# Minibinder variants against a bacterial pyridoxamine 5'-phosphate oxidase

The target is a bacterial pyridoxamine 5'-phosphate oxidase.

Target sequence: MVLATSKNNRVTARSVSCILVNSKIYFQTDKTFLKYDQIKHNPNVALCVDNFQVEGYAKIKGHPFEEKNKNFIEVFRKEHEGSFNAYSHMRNEVVIEVEPKFITAWKYENGKPFREFLDFENGRAYRKYYDNSK

Starting binder: MRRRRDDDDDDDDADLARAAADAPGAGRRRRRLVYLLELKIARYALVRLENGDGDDDDWTVDEARRSLSDAQRKYRRFLESDR

Here is the predicted structure of the unmutated complex.
Amino acid sequence: MVLATSKNNRVTARSVSCILVNSKIYFQTDKTFLKYDQIKHNPNVALCVDNFQVEGYAKIKGHPFEEKNKNFIEVFRKEHEGSFNAYSHMRNEVVIEVEPKFITAWKYENGKPFREFLDFENGRAYRKYYDNSK
Amino acid sequence: MRRRRDDDDDDDDADLARAAADAPGAGRRRRRLVYLLELKIARYALVRLENGDGDDDDWTVDEARRSLSDAQRKYRRFLESDR
């Protein structure tokens, strides 16, 4: 997934190796990286893959091998073995948890484009169609 | 030593190296995430629409039930397609 982070109106984005566990999105990174500094200052983030955008709230969960990250590391080792072997042991590695606040998906039905929305903050689900004809 | 704008340039190189470590199987992992997101949307939407917490004009309960069934079938087929 592509992760967007921001601090003081500076927005940056990059690819991160994500897993989905218990309806939350997780990845690991280095505490010295720009994305970590930006998350620390502003925990509001966005993630994107294909036709999906996730707006979420990032939480810093400590080192991958900490006991509270047991479920993360079990799934991450299985799904991202390369990154696990190369980076999960490193002293500065940290787990980031993203709790979705809002999800948008672009879809087509019978040639008609529309967006689906999940608003977790307000407990709503809705669609908006593109109305080019009025 | 090459001048850098700030530490951001080091992040770009590190992110490329991390992508290379996970390059094998990237397509399958991407598809897994997409299927799981479809399932999450379909499940949540059905609950909200059944409880009247949505915009019924544009998204019916019957549409949400079909979307959930389709998402479940796609994910089941994905799990059966071991690679």
């Amino acid at each position: 997934m592509v992760l967007a982070t921001s601090k003081n109106n500076r927005v940056t984005a990059r690819s991160v190796s994500c897993i989905l566990v218990n309806s939350k999105i997780y990845f690991q990174t280095d505490k010295t990286f720009l994305k970590y500094d930006q998350i620390k200052h502003n925990p509001n983030v966005a993630l994107c893959v294909d036709n999906f955008q996730v707006e979420g709230y990032a939480k810093i969960k400590g080192h991958p091998f900490e006991e509270k990250n047991k479920n993360f590391i079990e799934v991450f080792r299985k799904e991202h073995e390369g990154s696990f072997n190369a980076y999960s042991h490193m002293r500065n590695e940290v787990v980031i948890e993203v709790e979705p606040k809002f999800i948008t998906a672009w879809k087509y039905e019978n040639g008609k484009p529309f967006r689906e929305f999940l608003d977790f903050e307000n407990g709503r689900a809705y669609r908006k169609y593109y109305d080019n004809s009025k | 030593m090459r001048r850098r704008r700030d530490d951001d340039d080091d992040d770009d190189d590190a992110d490329l190296a991390r992508a290379a470590a996970d390059a094998p199987g990237a397509g399958r992992r991407r598809r897994r995430l997409v299927y799981l997101l479809e399932l999450k949307i379909a499940r949540y939407a059905l609950v909200r629409l059944e409880n009247g917490d949505g915009d019924d004009d544009d998204w019916t309960v019957d549409e949400a039930r079909r979307s959930l069934s389709d998402a479940q079938r796609k994910y089941r087929r994905f799990l059966e397609s071991d690679r």

Every structure and binding outcome here is a model's prediction, not a measurement.

## 1. Tyr44→Phe

Per the model, binding after Tyr44→Phe falls below that of the incumbent, the best design so far and at this point the starting binder. In the binder's second helix, tyrosine rests against the target's Leu118 and Phe120. Phenylalanine keeps both contacts and reaches Gly123, but binder Arg48 loses target Ala125. The missing hydroxyl may matter to how this region seats, so tyrosine stays.

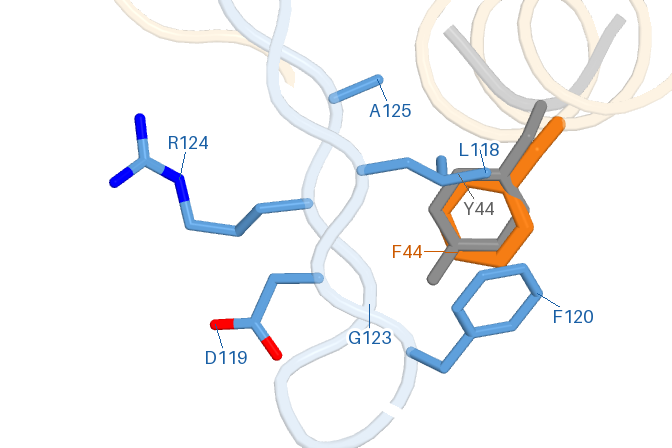
Tyr44→Phe near target Leu118, Phe120 and Gly123, with the old side chain gray, the new one orange and target residues blue. In every panel, a dashed line is a polar contact in that particular model; a bond that most other predictions lack is treated as absent in the text.

## 2. Asp6→Asn

For the Asp6→Asn variant, predicted binding is essentially unchanged. Neither side chain holds a steady target contact from this first-helix position, so the charge seems dispensable. The incumbent stands.

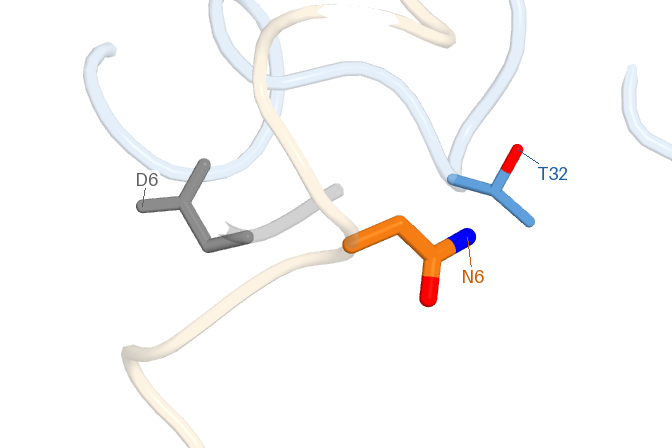
Asp6→Asn near target Thr32, with the old binder laid onto the new pose.

## 3. Ala14→Met

Modelled binding by the Ala14→Met variant resembles that of the incumbent. Alanine, in the first helix, already meets the target's Phe33, and the longer methionine finds no additional partner. Elsewhere, binder Lys40 trades target Ser23 for Leu20. The swap is not kept.

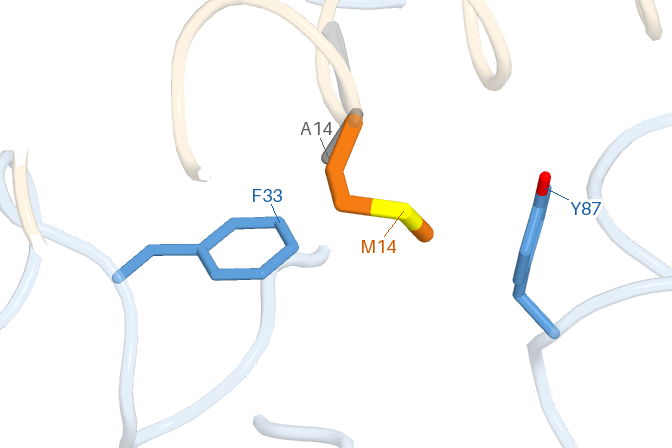
Ala14→Met beside target Phe33 and Tyr87.

## 4. Glu63→Trp

Glu63→Trp is predicted to impair binding. From the third helix, glutamate forms a salt bridge with the target's Arg127. Tryptophan instead lies against target Glu116 and hydrogen-bonds to it, apparently a poor exchange for the charge pair. Binder Arg4 also comes close to the like-charged target Arg10. Glutamate stays.

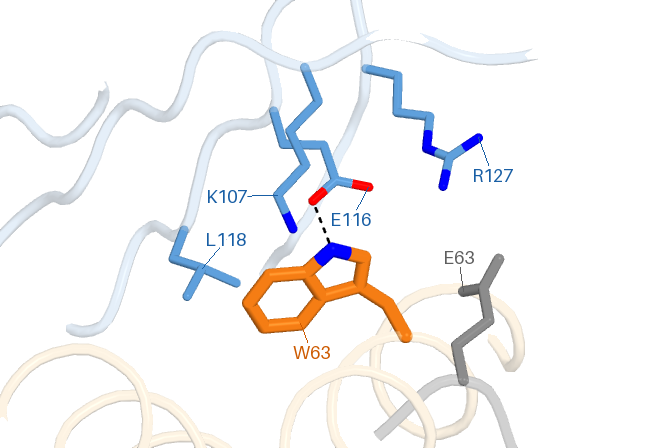
Glu63→Trp near target Glu116 and Arg127, with the old binder laid onto the new pose.

## 5. Asp12→Ala, Tyr44→Phe, Gly54→Val

Per the model, binding after Asp12→Ala, Tyr44→Phe and Gly54→Val declines. First-helix position 12 has no steady target contact with either residue, and loop position 54 only grazes target Ala125. Phe44 repeats its earlier contacts. Binder Arg66 gains a salt bridge to target Glu109, while binder Glu63 loses its bridge to Arg127. Tyr44→Phe was unfavorable alone and could account for the result, leaving the other swaps' effects unknown. None is kept.

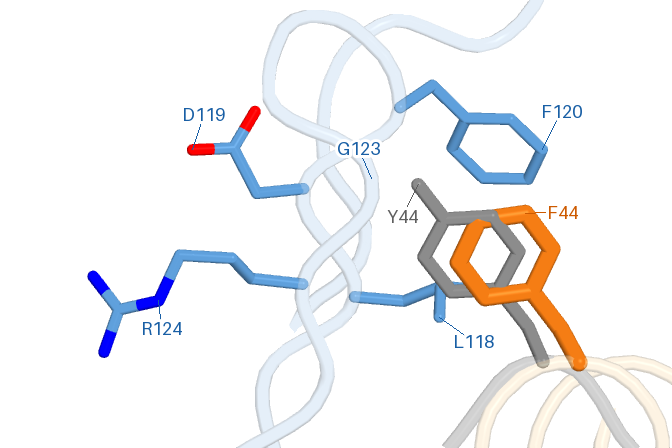
Tyr44→Phe beside target Leu118, Phe120 and Gly123.

## 6. Asp8→Asn

For the Asp8→Asn variant, binding is expected to stay much the same. The first-helix aspartate only brushes the target's Arg10 and Leu34, and asparagine brushes Arg10 alone. So loose an encounter probably contributes little, and the incumbent remains.

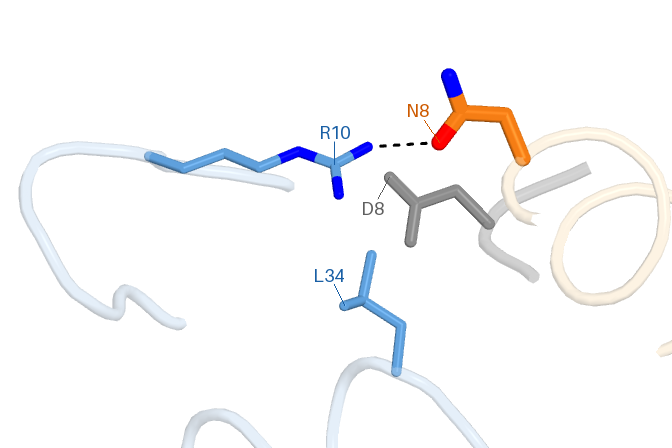
Asp8→Asn near target Arg10 and Leu34.

## 7. Arg18→Lys, Ala21→Ile, Lys40→Ser

Predicted binding by the Arg18→Lys, Ala21→Ile and Lys40→Ser variant trails that of the incumbent. In the first helix, Lys18 preserves arginine's salt bridge to target Glu93 and its contact with Tyr87, but loses Phe33. Ile21 settles against target Gly82, which alanine only skimmed.

In the second helix, Ser40 gives up lysine's hydrogen bond to target Ser23 and its packing against Ile103 and Phe120. Binder Glu63 also loses its salt bridge. Several losses coincide, so no single swap can be blamed, and all are dropped.

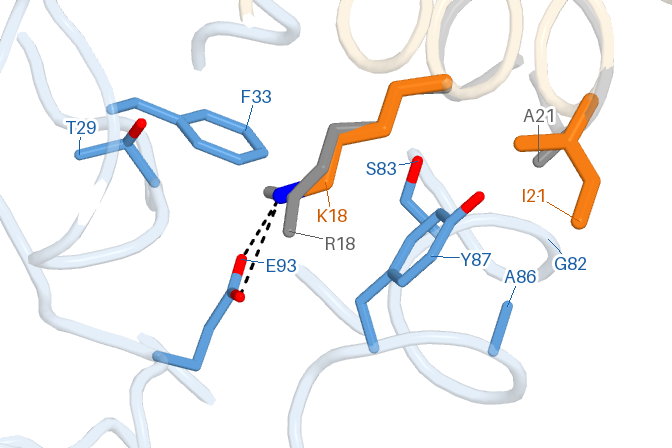
Arg18→Lys and Ala21→Ile near target Phe33, Gly82, Tyr87 and Glu93.

## 8. Tyr44→Lys

Tyr44→Lys is expected to weaken binding. Lysine still reaches the target's Leu118 and Phe120, but a flexible, charged chain is probably a poorer cover for these hydrophobic residues than a ring. New salt bridges from binder Glu38 and Asp58 to target Lys107 and Arg124 do not compensate. As with phenylalanine, the hydroxyl is gone and binder Arg48 loses target Ala125. Tyrosine is retained.

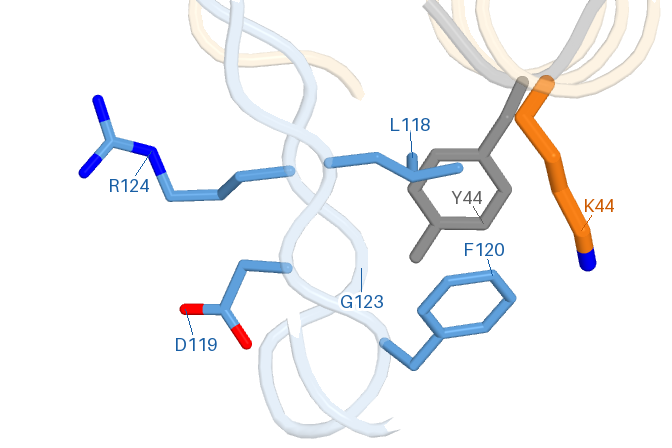
Tyr44→Lys beside target Leu118 and Phe120.

## 9. Arg18→Leu, Leu36→Phe, Glu63→Arg

Per the model, binding after Arg18→Leu, Leu36→Phe and Glu63→Arg drops sharply. The variant cannot be placed on the target with confidence, so its contacts are unknown. Leu18 cannot supply the salt bridge to target Glu93, and Arg63 would put a positive charge by target Arg127. Phe36 adds bulk where the second helix just reached target Leu20. Any of these could contribute, and none is kept.

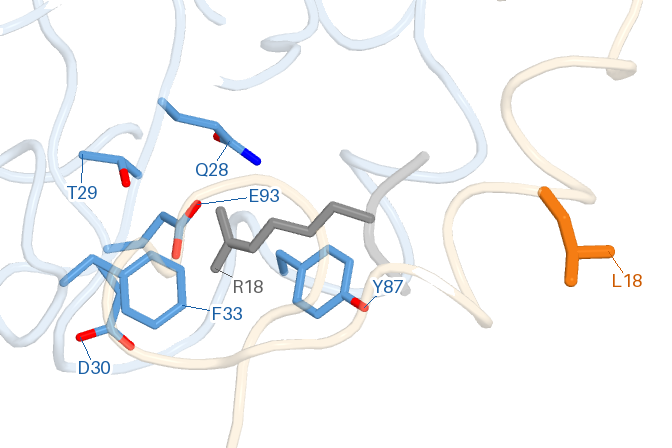
Arg18→Leu near target Phe33, Tyr87 and Glu93, with the variant laid onto the earlier design's pose.

## 10. Arg5→Lys, Arg29→Ala, Glu38→Ala

For the Arg5→Lys, Arg29→Ala and Glu38→Ala variant, predicted binding improves. Position 5, in the first helix, has no steady target contact before or after. In the second helix, Ala29 gives up arginine's packing on target Glu79 and His80 and its hydrogen bond to the Glu79 backbone. Ala38 largely withdraws from target Phe52.

These lost contacts do not explain the gain. Alanine favors helix formation and may steady the binder, but no swap is isolated. All three enter the new incumbent.

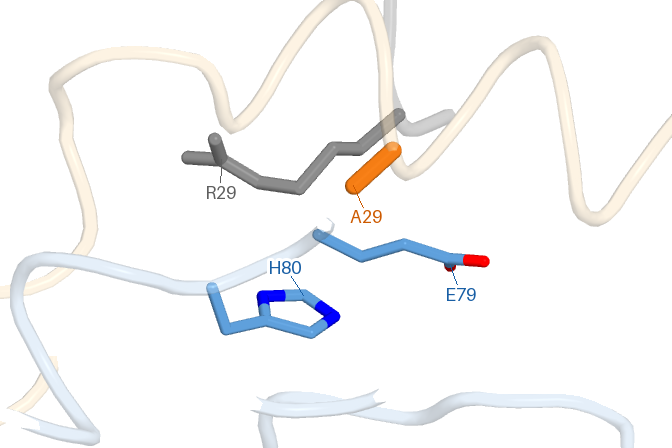
Arg29→Ala beside target Glu79 and His80.

## 11. Arg48→Lys

Computed binding by the Arg48→Lys variant is about level with the incumbent's. Lysine keeps this second-helix position against the target's Gly123 and Ala125, while losing arginine's contact with Arg124 and its hydrogen bond to the Gly123 backbone. A long basic side chain appears sufficient. Without a gain, arginine stays.

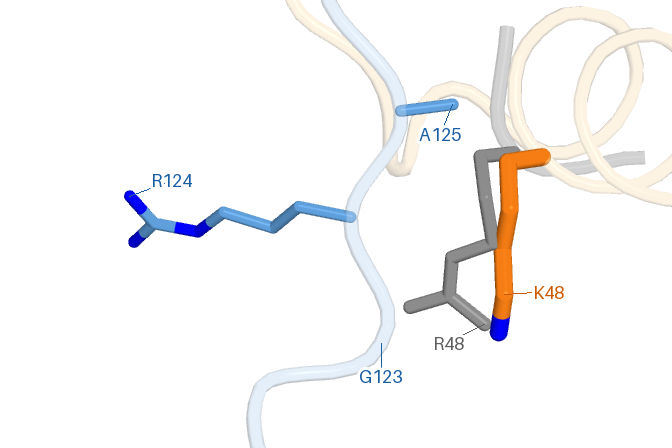
Arg48→Lys beside target Gly123, Arg124 and Ala125.

## 12. Glu63→Ala

Glu63→Ala is predicted to reduce binding. Alanine scarcely reaches the target's Arg127 and cannot form a salt bridge. A small and a large uncharged replacement have now both fared worse, which points to the charge pair as the useful feature. Glutamate is retained.

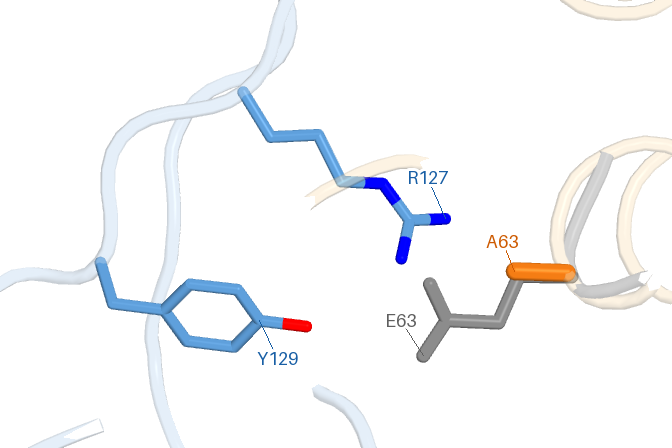
Glu63→Ala near target Arg127 and Tyr129.

## 13. Ala21→Pro

Per the model, binding after Ala21→Pro falls steeply. Alanine makes only glancing contact with the target's Gly82, Ser83, Ala86 and Tyr87, and proline makes no steady contact. The damage spreads along the first helix: binder Asp11 and Asp22 lose hydrogen bonds to the target's Leu34 backbone and Ser17, respectively, and binder Asp15 leaves target Arg14. Proline lacks a backbone NH and plausibly distorts the helix that positions them. The swap is discarded.

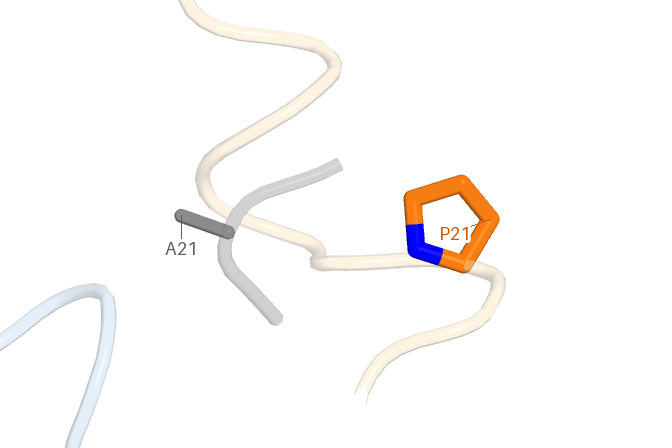
Ala21→Pro, with the old binder laid onto the new pose and no target residue close enough to draw.

## 14. Asp11→Tyr, Ala14→Gly, Leu33→Ile

For the Asp11→Tyr, Ala14→Gly and Leu33→Ile variant, modelled binding holds roughly steady. In the first helix, Tyr11 loses aspartate's packing on target Phe33 and Leu34 and its hydrogen bond to the Leu34 backbone, while Gly14 hardly meets Phe33. In the second, Ile33 keeps target Met1 and Cys18 and adds Ile19. Gains may offset losses, or these contacts may matter little. The incumbent stands.

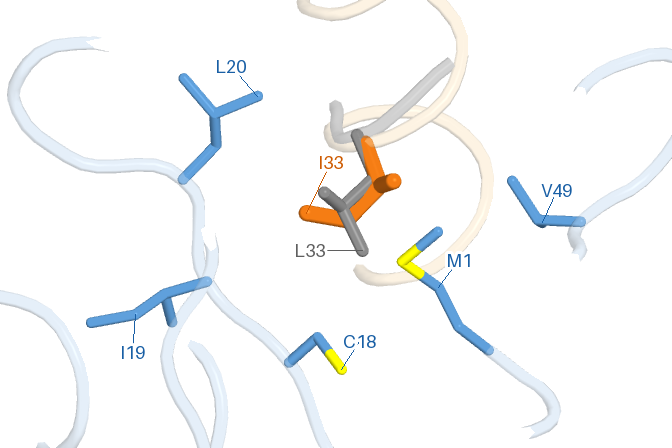
Leu33→Ile near target Met1, Cys18 and Ile19.

## 15. Ile41→Ala

Predicted binding by the Ile41→Ala variant surpasses that of the incumbent. From the second helix, isoleucine contacts the target's Phe52, Ile103 and Leu118, whereas alanine keeps only Leu118. However, binder Tyr44, one turn along, now lies against target Asp119 and hydrogen-bonds to its backbone. The branched side chain may have kept the helix from settling onto the target's strands, even though its chemistry suited the hydrophobic surface. This variant becomes the incumbent.

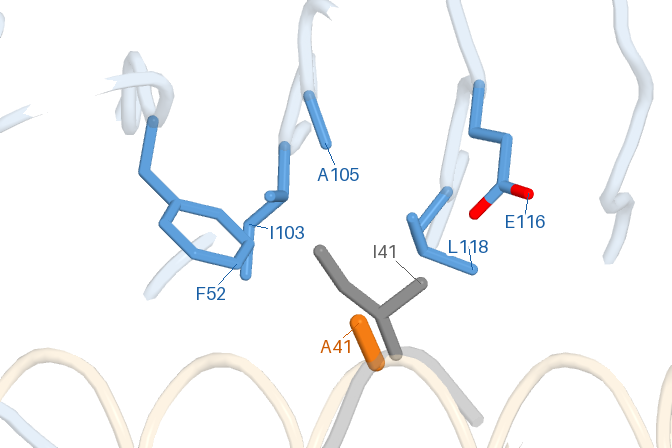
Ile41→Ala facing target Phe52, Ile103 and Leu118.

## 16. Asp9→His

Asp9→His is expected to make little difference to binding. Like position 6, this first-helix site has no lasting target contact with either side chain. The swap is not carried forward.

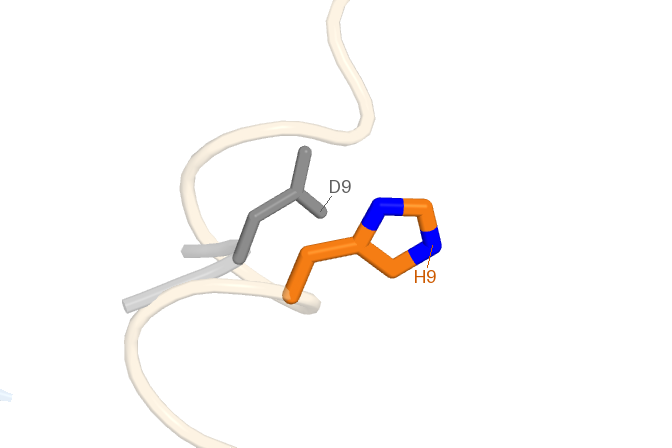
Asp9→His, with no target residue close enough to draw.

## 17. Lys40→Ser

Per the model, binding after Lys40→Ser moves downward. Lysine lies against the target's Ser23, Pro100, Ile103 and Phe120. Serine offers a hydrogen bond to Ser23 but loses the packing, and binder Leu37 slips off target Leu20. Lysine's long hydrocarbon stem seems to serve as a hydrophobic contact, and its loss may also have contributed in variant 7. Lysine stays.

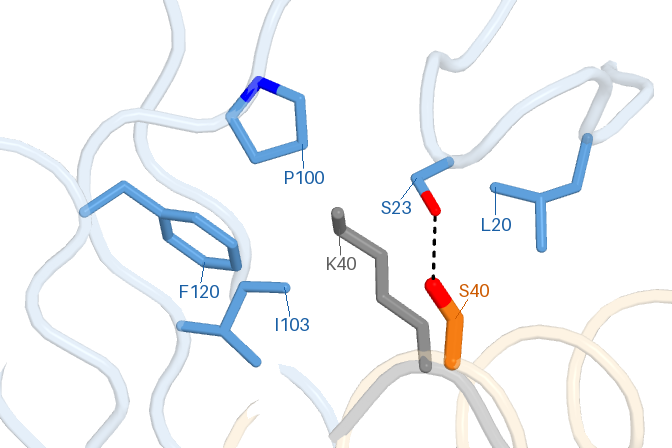
Lys40→Ser near target Ser23, Pro100, Ile103 and Phe120.

## 18. Arg32→Tyr, Val34→Lys, Leu36→Ala

For the Arg32→Tyr, Val34→Lys and Leu36→Ala variant, predicted binding deteriorates greatly. All three sites lie in the second helix. Tyr32 loses the salt bridge to target Glu79. Lys34 gains one to target Asp50 and keeps Phe52, but abandons valine's contact with Val49. Ala36 retreats from target Leu20.

The pose shifts, and binder Leu33 and Leu37 also lose Leu20. The helix appears to be unseated, though the responsible swap cannot be identified. None is kept.

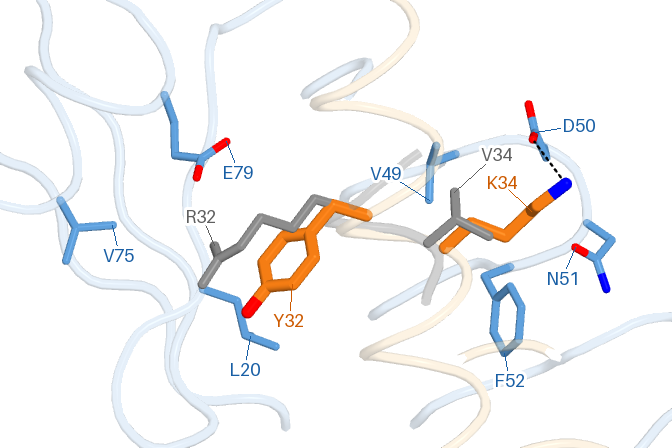
Val34→Lys and Arg32→Tyr near target Val49, Asp50, Phe52 and Glu79.

## 19. Leu33→Asn, Leu36→Gln, Ala38→Glu

Modelled binding by the Leu33→Asn, Leu36→Gln and Ala38→Glu variant exceeds that of the incumbent. In the second helix, Asn33 preserves leucine's contacts with target Met1 and Leu20 and adds a hydrogen bond to the Cys18 backbone. Gln36 still rests on Leu20, and the restored Glu38 meets target Phe52, as alanine did in the incumbent.

Binder Leu37 gains target Val54, and binder Asp22 recovers a hydrogen bond to the target's Ser83 backbone. Adding polar bonds while preserving packing is a plausible explanation, but the credit belongs to the combination. All three are kept.

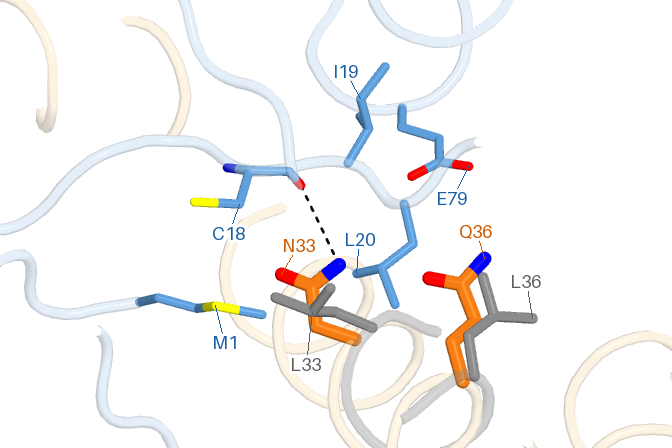
Leu33→Asn and Leu36→Gln near target Met1, Cys18 and Leu20.

## The resulting design

Variant 19 is the best overall, with a confidently modelled interface and far better predicted binding than the starting binder. Its net swaps are Arg5→Lys, Arg29→Ala, Leu33→Asn, Leu36→Gln and Ile41→Ala.

Final binder: MRRRKDDDDDDDDADLARAAADAPGAGRARRRNVYQLELKAARYALVRLENGDGDDDDWTVDEARRSLSDAQRKYRRFLESDR

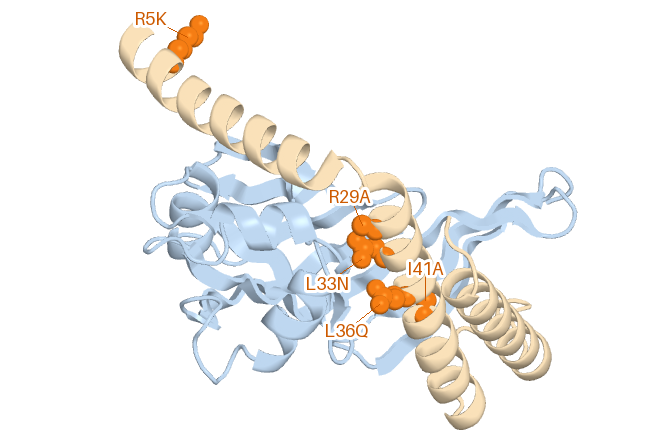
The final complex, with the target pale blue, the binder pale orange and side chains that differ from the start as orange spheres.

## What the target wants from a binder

The predictions favor a second helix fitted closely to the target's hydrophobic strands. Single swaps support a long side chain at binder position 40, reaching target Ile103 and Phe120, a small one at 41, facing Leu118, and tyrosine at 44. They also support an acid at 63, in the third helix, opposite target Arg127. Position 48 accepts arginine or lysine.

Evidence from combined swaps is less specific. It favors amides at binder positions 33 and 36, beside target Cys18 and Leu20, and retaining Val34 against target Val49 and Phe52. It also favors keeping binder Arg18 and Arg32 paired with target Glu93 and Glu79. Binder Asp15, Asp22, Arg30, Leu37 and Trp59 contribute modelled contacts but were never varied.

The predictions argue against proline at binder position 21, replacing Tyr44, shortening Lys40 or removing the charge of Glu63. The swaps tried at peripheral positions 6, 8 and 9 offer little, and a larger hydrophobic side chain does not by itself promise better predicted binding.